# Antibody Fv substitutions against an Enterobacteriaceae helix-turn-helix protein

The target was a helix-turn-helix domain-containing protein from Enterobacteriaceae.

Target sequence: MRDLDPVLITRADIQNMLGGISRTTFYRMRQRWKREGTPFPEPVNDIMPPKGGTLYRHKEVMAFFKAKGYL

Starting Fv, numbered sequentially along each chain: VH: QVQLVQSGAEVKKPGSSVKVSCKASGYTSTRFLESWVRQAPGQGLEYLGIILRVLGFENYNEKFKGRVTITADKSTSTAYMELSSLRSEDTAVYYCARSPLFGGNPDGLFAVWGQGTMVTVSS VL: DVVMTQSPLSLPVTLGQPASISCRSSQSLLDDDNDTYLYWFQQRPGQSPRRLIYKVSNRDSGVPDRFSGSGSGTDFTLKISRVEAEDVGVYYCMQDLELPLTFGQGTKLEIK

Computed backbone of the complex, before any changes:
């Protein structure tokens, strides 16, 4: 059991934060946020994407959700 | 912990509408993803739609195009699924299910289920 | 829509023996982040469905360890190592890769 705040989180982690939404729902939400002028944070684009998936900066994601009033 | 209680069984005529409620006990929050599925007698499960009220998002199965609407009461933890233009093929048990937002546990989709509401459509 | 096909549809099992249920999807459930969106549900007679397993192999809290899930891509299996009387019911696989969410037809497990 861990309560640490990881620096990086996956797309799946974000989907779970939002109630376990599908990949398609998360995609549609990101498109809506872009149209609203408040795009979702960009994934980490380092040396190459991890084979385990797309990673995001946890602090950026949480700041986005706070700014939207979802928290 | 969270208990979902649905409204009671309904008998409806073709062409009418039905509105099924789903209420979480002890909560007034809108911080859930709510899903609706149905199960016709002797059949499997079928997706109706989802609502994510805090985010202002909803999606409906296009099979039911325009006939399904999911709404939530702002002041309570009650949500509603309305199915219009009922047909005999809509006879089924209707289930709500919820999963918490930002819950801190890996409680994904369909974490908690209501008891089901039988809707019978007959002449 | 992603079509989910289960086999067998009826599964009589002797108490204490293993059971195996197959689920096949019409397209890979693996996404480009290497997550696989396959879920298993149990519905006991007269009850609401209950989630057993999420993302192929992760048991939910309170699910006995005699239940296990495996598979990849388009082919998935739910196994019960030793069937107990309480395991009677219908088992459904479901995909959550794309909307609409779709379920398999169900596999009815019975004690013979």
């Amino acid at each position: 059991m861990r309560d640490l705040d990881p620096v990086l989180i996956t797309r799946a982690d974000i989907q779970n934060m939002l109630g376990g939404i599908s990949r398609t729902t998360f995609y549609r939400m990101r498109q809506r946020w872009k149209r609203e002028g408040t795009p979702f944070p960009e994934p980490v684009n380092d040396i190459m994407p991890p084979k385990g998936g797309t990673l995001y900066r946890h602090k950026e994601v949480m700041a986005f959700f706070k700014a939207k009033g979802y928290l | 912990q969270v208990q979902l209680v649905q409204s009671g069984a309904e008998v409806k005529k073709p062409g009418s509408s039905v509105k099924v409620s789903c209420k979480a006990s002890g909560y007034t929050s809108t911080r859930f993803l709510e899903s609706w599925v149905r199960q016709a007698p002797g059949q499997g499960l079928e997706y109706l739609g989802i609502i994510l009220r805090v985010l202002g998002f909803e999606n409906y199965n296009e099979k039911f195009k325009g006939r399904v609407t999911i709404t939530a009461d702002k002041s309570t933890s009650t949500a509603y699924m309305e199915l219009s233009s009922l047909r005999s093929e809509d006879t089924a048990v209707y289930y709500c299910a919820r999963s918490p937002l930002f819950g801190g546990n890996p409680d994904g989709l369909f974490a908690v289920w209501g008891q089901g509401t039988m809707v019978t459509v007959s002449s | 829509d992603v079509v989910m096909t289960q086999s067998p549809l009826s599964l009589p099992v002797t108490l204490g023996q293993p059971a195996s249920i197959s689920c096949r999807s019409s397209q890979s459930l693996l996404d480009d982040d290497n997550d696989t969106y396959l879920y298993w549900f149990q519905q006991r007679p007269g009850q609401s469905p209950r989630r057993l397993i999420y993302k192929v192999s992760n048991r939910d809290s309170g699910v006995p360890d005699r239940f296990s899930g495996s598979g990849s891509g388009t082919d998935f299996t739910l196994k019960i190592s030793r069937v107990e009387a309480e395991d009677v019911g219908v088992y459904y696989c479901m995909q959550d890769l794309e909307l609409p969410l779709t379920f398999g037809q169900g596999t009815k497990l019975e004690i013979k």

The structures and binding effects described here, however plausible, were computed rather than measured.

## Heavy-chain loops on the hydrophobic face

The first variant made heavy F57I in the starting Fv, the initial template. In CDR-H2, heavy F57 had rested against target T25, R28 and M29. Computed binding went down. Isoleucine kept T25 and M29 but no longer reached R28, suggesting that it covered this helix less well than the broad ring. The template was unchanged.

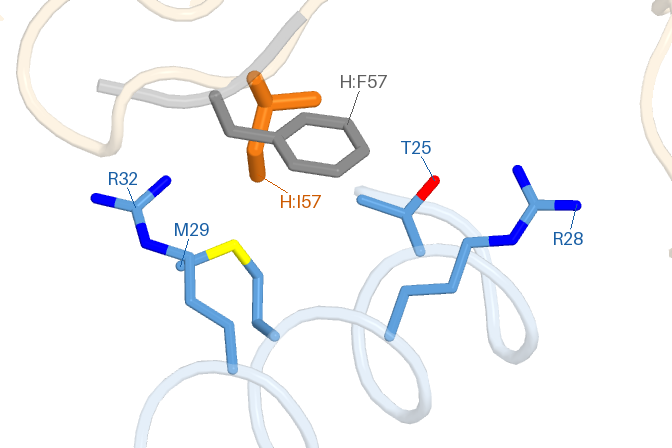
Heavy F57I beside target T25, R28, M29 and R32, with the old side chain gray, the new one orange and target residues blue. Each close-up shows one of several predicted models, with close polar atoms joined by dashes; only those that persist from model to model count as bonds in the text.

Next came heavy L55I + heavy F102W + light N34Q. Heavy L55 had touched target L18, M29 and Y70, heavy F102 had sat among target M17, L18, F65, Y70 and L71, and light N34 had grazed target G52. Predicted affinity was about the same, and the template stayed. Tryptophan kept the phenylalanine's contacts, isoleucine traded target L18 for W33, and glutamine hydrogen-bonded to the target K51 backbone. The hydrophobic pocket apparently had room for a larger ring.

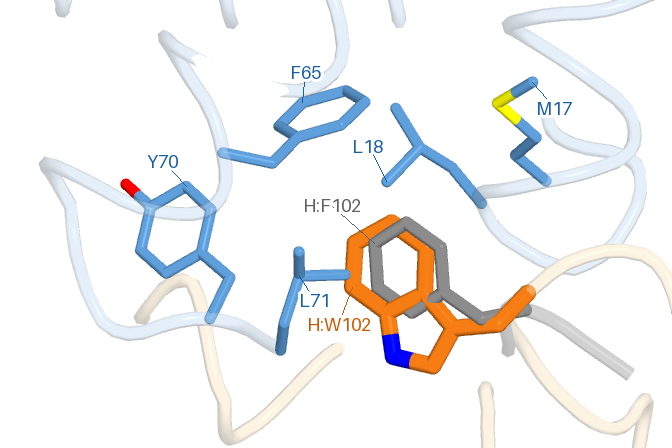
Heavy F102W among target M17, L18, F65, Y70 and L71.

Heavy L101V shortened a CDR-H3 side chain that lay against target L18. Computed binding held steady. Valine still reached L18, so the smaller hydrophobic residue seemed sufficient, but it was not carried forward.

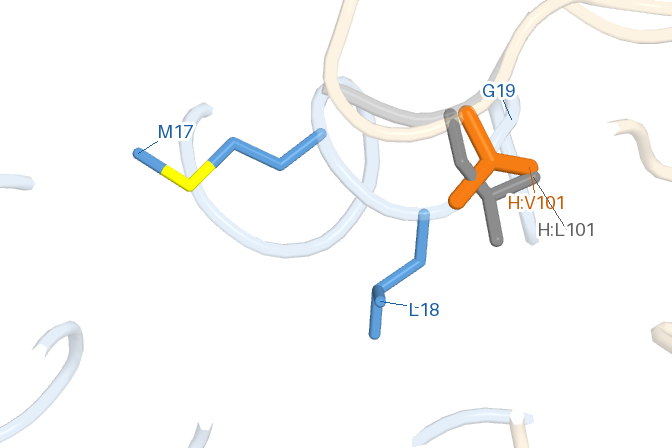
Heavy L101V beside target M17, L18 and G19.

Heavy F57T + heavy L101V + heavy F102Y altered the ring on target T25, R28 and M29 along with the CDR-H3 pair around target L18. Predicted affinity was far lower, and the variant was dropped. It could not be placed reliably on the target, leaving its contacts unknown. Since heavy L101V alone had been neutral, suspicion fell on the other substitutions, each of which brought a hydroxyl to a packing site.

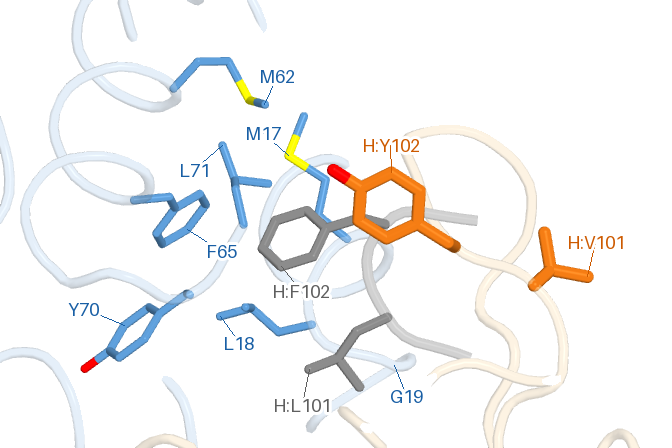
Heavy F102Y + heavy L101V laid onto the template's pose, with target M17, L18, G19, M62, F65, Y70 and L71.

## The polar surface from target S22 to R28 and the interface rim

Light L99E replaced a CDR-L3 leucine that had only skimmed target S22, T25 and R28. Computed binding went up, and this variant became the template. Glutamate hydrogen-bonded to target S22 and T25 and lay against S22 and T24, while heavy N59 gained a hydrogen bond to target R28. A carboxylate probably suited this patch because it could accept bonds from hydroxyls that leucine had left unused.

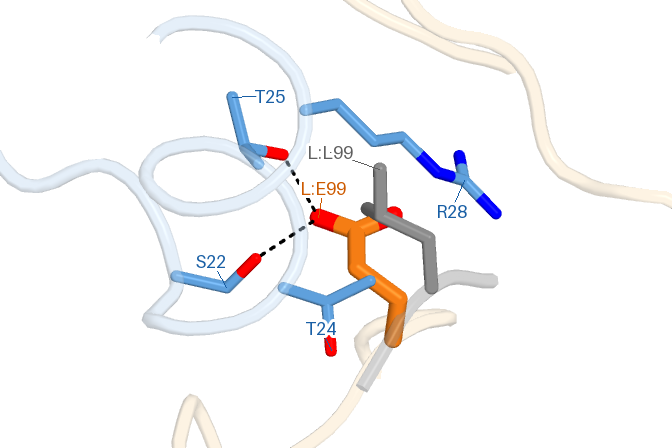
Light L99E beside target S22, T24, T25 and R28.

In heavy V54L + heavy D107H + light D35E, the original valine had touched target Y70, the heavy D107 backbone had bonded to target N16, and light D35 had lacked a stable partner. Predicted affinity was higher, and all three substitutions entered the template. The heavy positions kept their contacts, light E35 just brushed target A12, and heavy N105 and P106 lost backbone bonds to target N16. These contacts did not explain the gain.

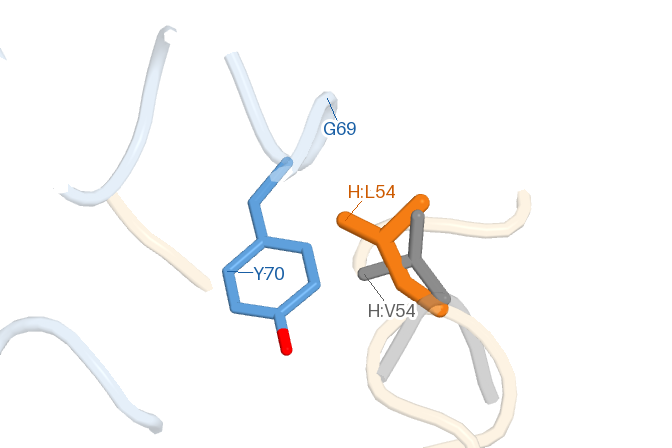
Heavy V54L beside target G69 and Y70.

Heavy R31K + light D32E + light N34G changed an arginine resting on target L71, an aspartate paired with target R11 and an asparagine grazing target K51. There was little change in computed binding, so none was kept. Light E32 bridged both target R11 and R23, but light D31 lost its own salt bridge to R23, suggesting an even exchange. Lysine made only faint contact, and glycine none that persisted.

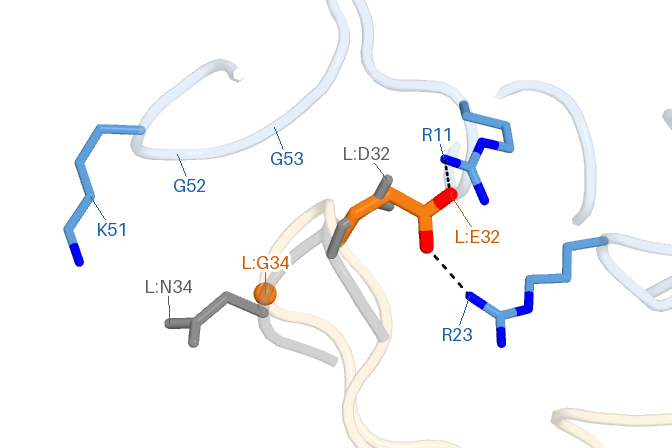
Light D32E + light N34G near target R11, R23, K51, G52 and G53.

Heavy G56D + heavy G104S + light D32E combined the same substitution at target R11 with changes to two glycines. Heavy G56 had bonded to target R32 through its backbone, and heavy G104 had made no lasting contact. Predicted affinity stayed level, and the template stood. Aspartate preserved the backbone bond, serine found no partner, and light E32 again took over target R23 from light D31, apparently just relocating a salt bridge.

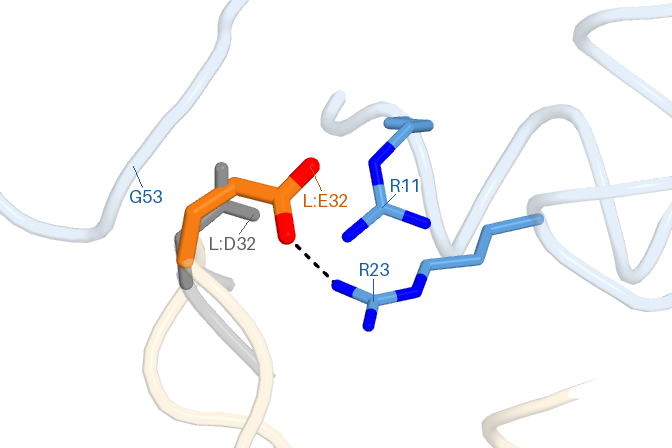
Light D32E with target R11, R23 and G53.

Heavy F57Y + heavy L109F + light L97F followed. The old residues had lain, respectively, on the target T25, R28 and M29 patch, on target G20 and on target R23. Computed binding went down, and the variant was set aside. Tyrosine kept its packing and added a hydrogen bond to target R28, heavy F109 reached target I21 and S22, and light F97 lay on target R23 and bonded to it through the backbone. However, light D31 and E98 lost their salt bridges to R23. Added bulk may have displaced these charge pairs, though no substitution was isolated.

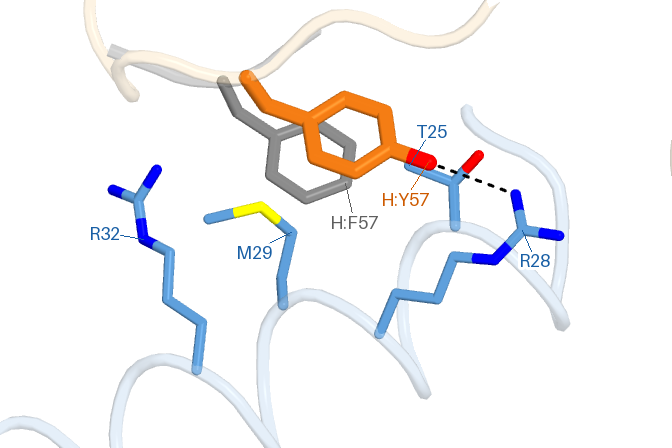
Heavy F57Y beside target T25, R28, M29 and R32.

Heavy G56D was then tested alone, at the glycine whose backbone bonded to target R32. Predicted affinity was essentially unchanged, and the template kept glycine. The bond survived, but aspartate formed no salt bridge with the arginine, which likely explained why the charge added nothing.

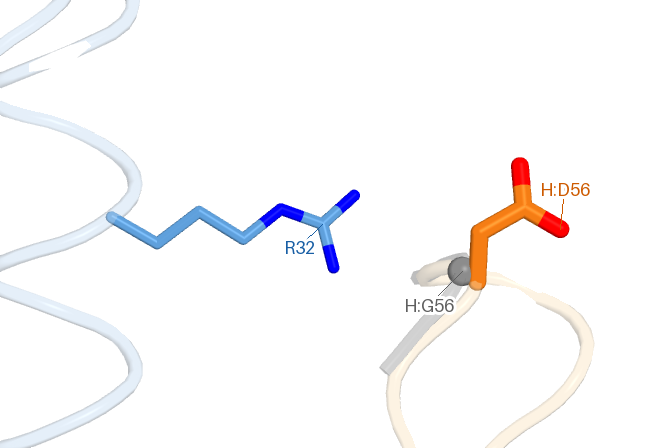
Heavy G56D beside target R32.

Another variant carried heavy S99T + light L97D + light E99D. Heavy S99 had bonded to the target G19 backbone, light L97 had leaned on target R23, and light E99 had bonded to target S22 and T25. Computed binding went up, making this the template. Threonine retained the G19 bond. Light D97 made a salt bridge and a backbone hydrogen bond to target R23, which light D31 released, and light D99 exchanged the hydroxyl bonds for a salt bridge to target R28. Pairing CDR-L3 acids with these arginines was a plausible cause, although the three contributions could not be separated.

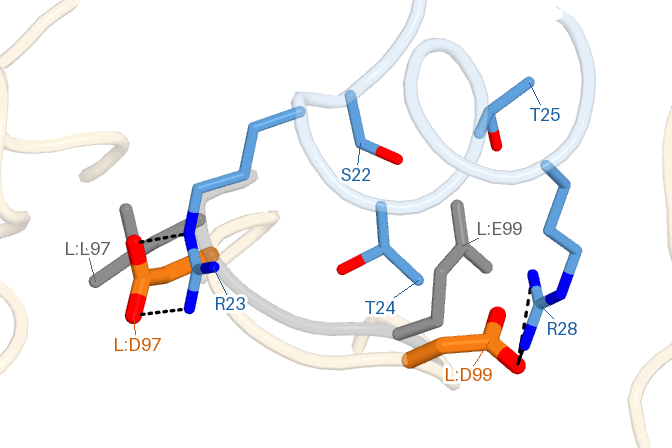
Light E99D + light L97D with target S22, R23, T24, T25 and R28.

Heavy R31K + heavy G56D + light D97F involved a glancing contact with target Y70 and L71, the backbone bond to target R32 and the salt bridge to target R23. Predicted affinity came out lower, so the template was retained. Phenylalanine merely rested on R23, and although light D31 regained its bridge there, heavy T99 and H107 lost bonds to target G19 and N16. Both heavy substitutions had appeared in neutral variants, making removal of the aspartate the likeliest cause.

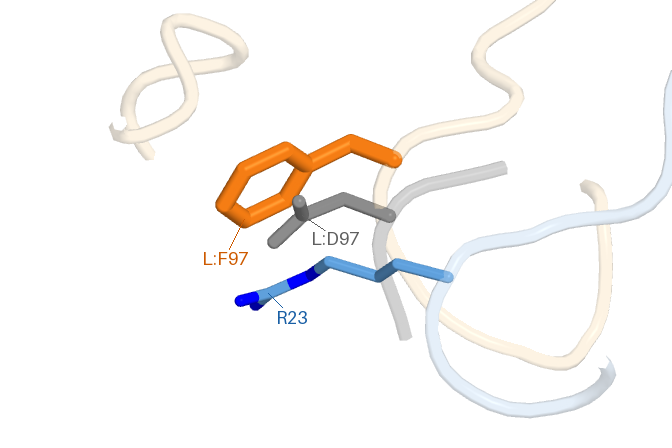
Light D97F beside target R23.

## The CDR-H3 pocket, CDR-H2 and the light-chain contacts

Heavy L101Y + heavy F102Y + light E35W replaced the leucine on target L18, the ring in the pocket between target M17 and Y70, and a glutamate skirting target R11 and A12. Computed binding went down sharply, and nothing was kept. No dependable pose emerged. Crowding or buried hydroxyls at the hydrophobic pocket were possible causes, as was the bulky tryptophan in CDR-L1.

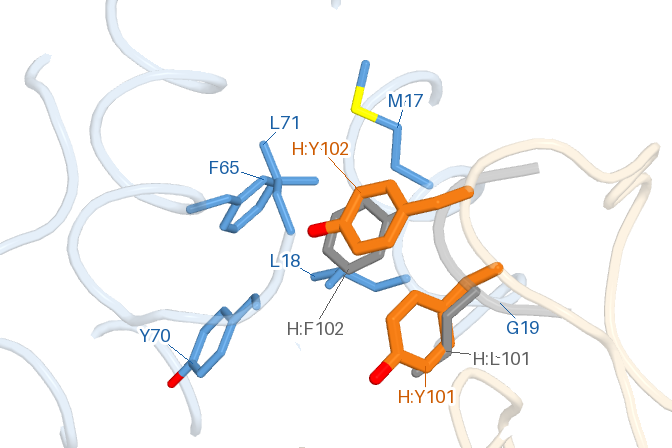
Heavy F102Y + heavy L101Y with target M17, L18, G19, F65, Y70 and L71.

In heavy R31K + light Y37F + light D99I, the arginine had brushed target Y70 and L71, the tyrosine had hydrogen-bonded to target Q15, and the aspartate had paired with target R28. The variant had lower predicted affinity and was discarded. Phenylalanine touched target A12, isoleucine lay against target R28, and heavy T99 lost its bond to target G19. Nonpolar contact apparently failed to repay the missing polar bonds.

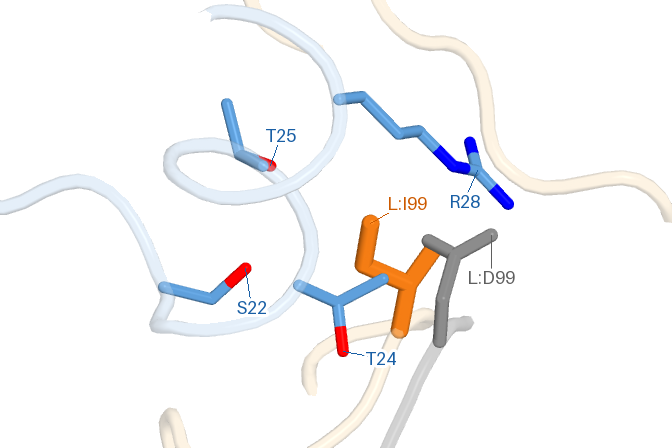
Light D99I beside target S22, T24, T25 and R28.

Heavy F57L + heavy P106A + light D99M changed both the ring and the acid that met target R28, plus a proline lying on target N16 and G19. Predicted affinity was much lower, leaving the template in place. Leucine touched only target T25 and M29, methionine had no stable contact, and alanine scarcely reached N16. Losing both packing and charge pairing at R28 probably mattered, with the lost proline contacts perhaps adding to the cost.

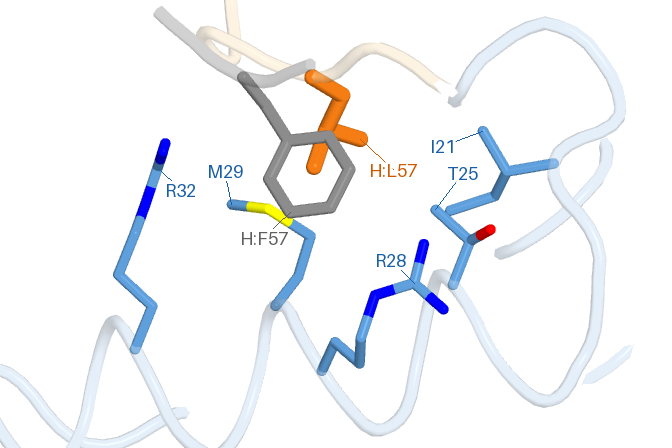
Heavy F57L with target I21, T25, R28, M29 and R32.

Heavy L52W + heavy L54P + heavy N59Q lay wholly within CDR-H2. Heavy L52 had touched target I21 and M29, heavy L54 had touched target Y70, and heavy N59 had bonded to target R28. Computed binding went down, and the set was not adopted. Tryptophan added target T25 and a bond to the target L18 backbone, and proline kept Y70, but glutamine lost the R28 bond. Heavy L55 and T99 also lost hydrogen bonds, hinting that the reshaped loop had unsettled its neighbours.

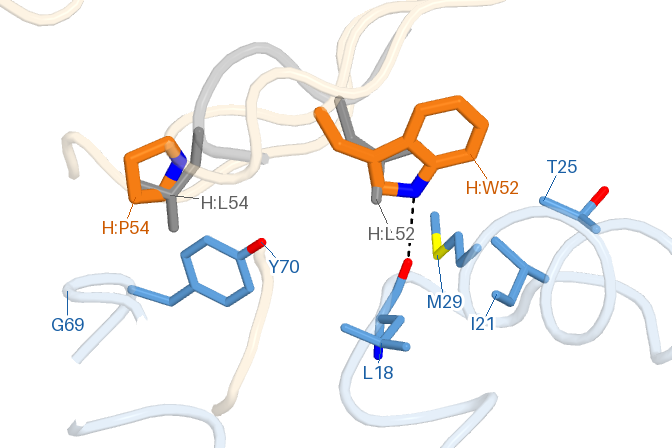
Heavy L52W + heavy L54P with target L18, I21, T25, M29, G69 and Y70.

Heavy F102Y + heavy L109I + light D33T altered the pocket ring, a leucine grazing target G19 to I21, and an aspartate that paired with target R11 and bonded to target T54. Predicted affinity was far lower, and the template remained. Isoleucine gained a backbone bond to target G19, but tyrosine only skimmed target Y70, and threonine touched target A12 in place of the aspartate's partners. Losing either the pocket or the CDR-L1 bonds could have been responsible.

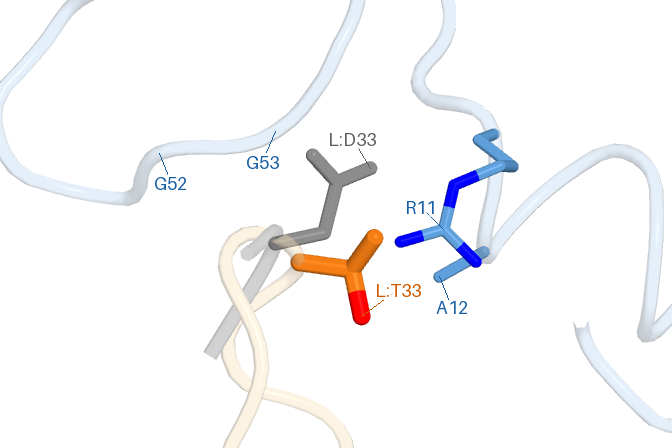
Light D33T with target R11, A12, G52 and G53, the old binder laid onto the new pose.

## The whole interface

The best design carried heavy V54L + heavy S99T + heavy D107H + light D35E + light L97D + light L99D. Its predicted affinity was far higher than that of the starting Fv, and its interface was modelled with confidence.

Final sequence: VH: QVQLVQSGAEVKKPGSSVKVSCKASGYTSTRFLESWVRQAPGQGLEYLGIILRLLGFENYNEKFKGRVTITADKSTSTAYMELSSLRSEDTAVYYCARTPLFGGNPHGLFAVWGQGTMVTVSS VL: DVVMTQSPLSLPVTLGQPASISCRSSQSLLDDDNETYLYWFQQRPGQSPRRLIYKVSNRDSGVPDRFSGSGSGTDFTLKISRVEAEDVGVYYCMQDDEDPLTFGQGTKLEIK

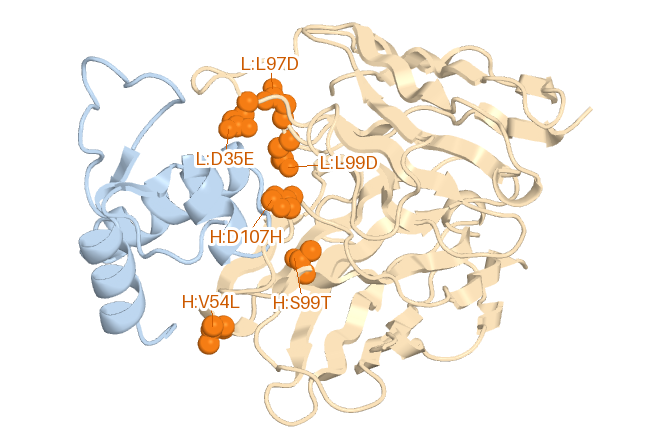
The final complex, with the target pale blue, the binder pale orange and side chains that differ from the start as orange spheres.

The predictions favored hydrophobic heavy-chain residues on the target's nonpolar face. Heavy F102 filled the pocket formed by target M17, L18, F65, Y70 and L71, with tryptophan apparently tolerated. Heavy F57 spanned target T25, R28 and M29, and leucines at heavy 52, 54, 55 and 101 completed the packing. A small hydroxyl side chain at heavy 99 held the target G19 backbone.

On the light chain, the predictions favored acids facing the target's arginines: light D31, D32 and D33 at target R11, light D97 and E98 at target R23, and light D99 at target R28. Light Y37 added a hydrogen bond to target Q15. The clearest evidence was for an acid at light 99, where glutamate alone raised computed binding.

The predictions disfavored smaller residues at heavy 57 and, in combined variants, hydrophobic replacements at light 97 or 99. Every variant containing heavy F102Y had far lower predicted affinity, although that substitution was never tested alone. Charges that found no partner, or only took a salt bridge from a neighbour, brought no computed gain.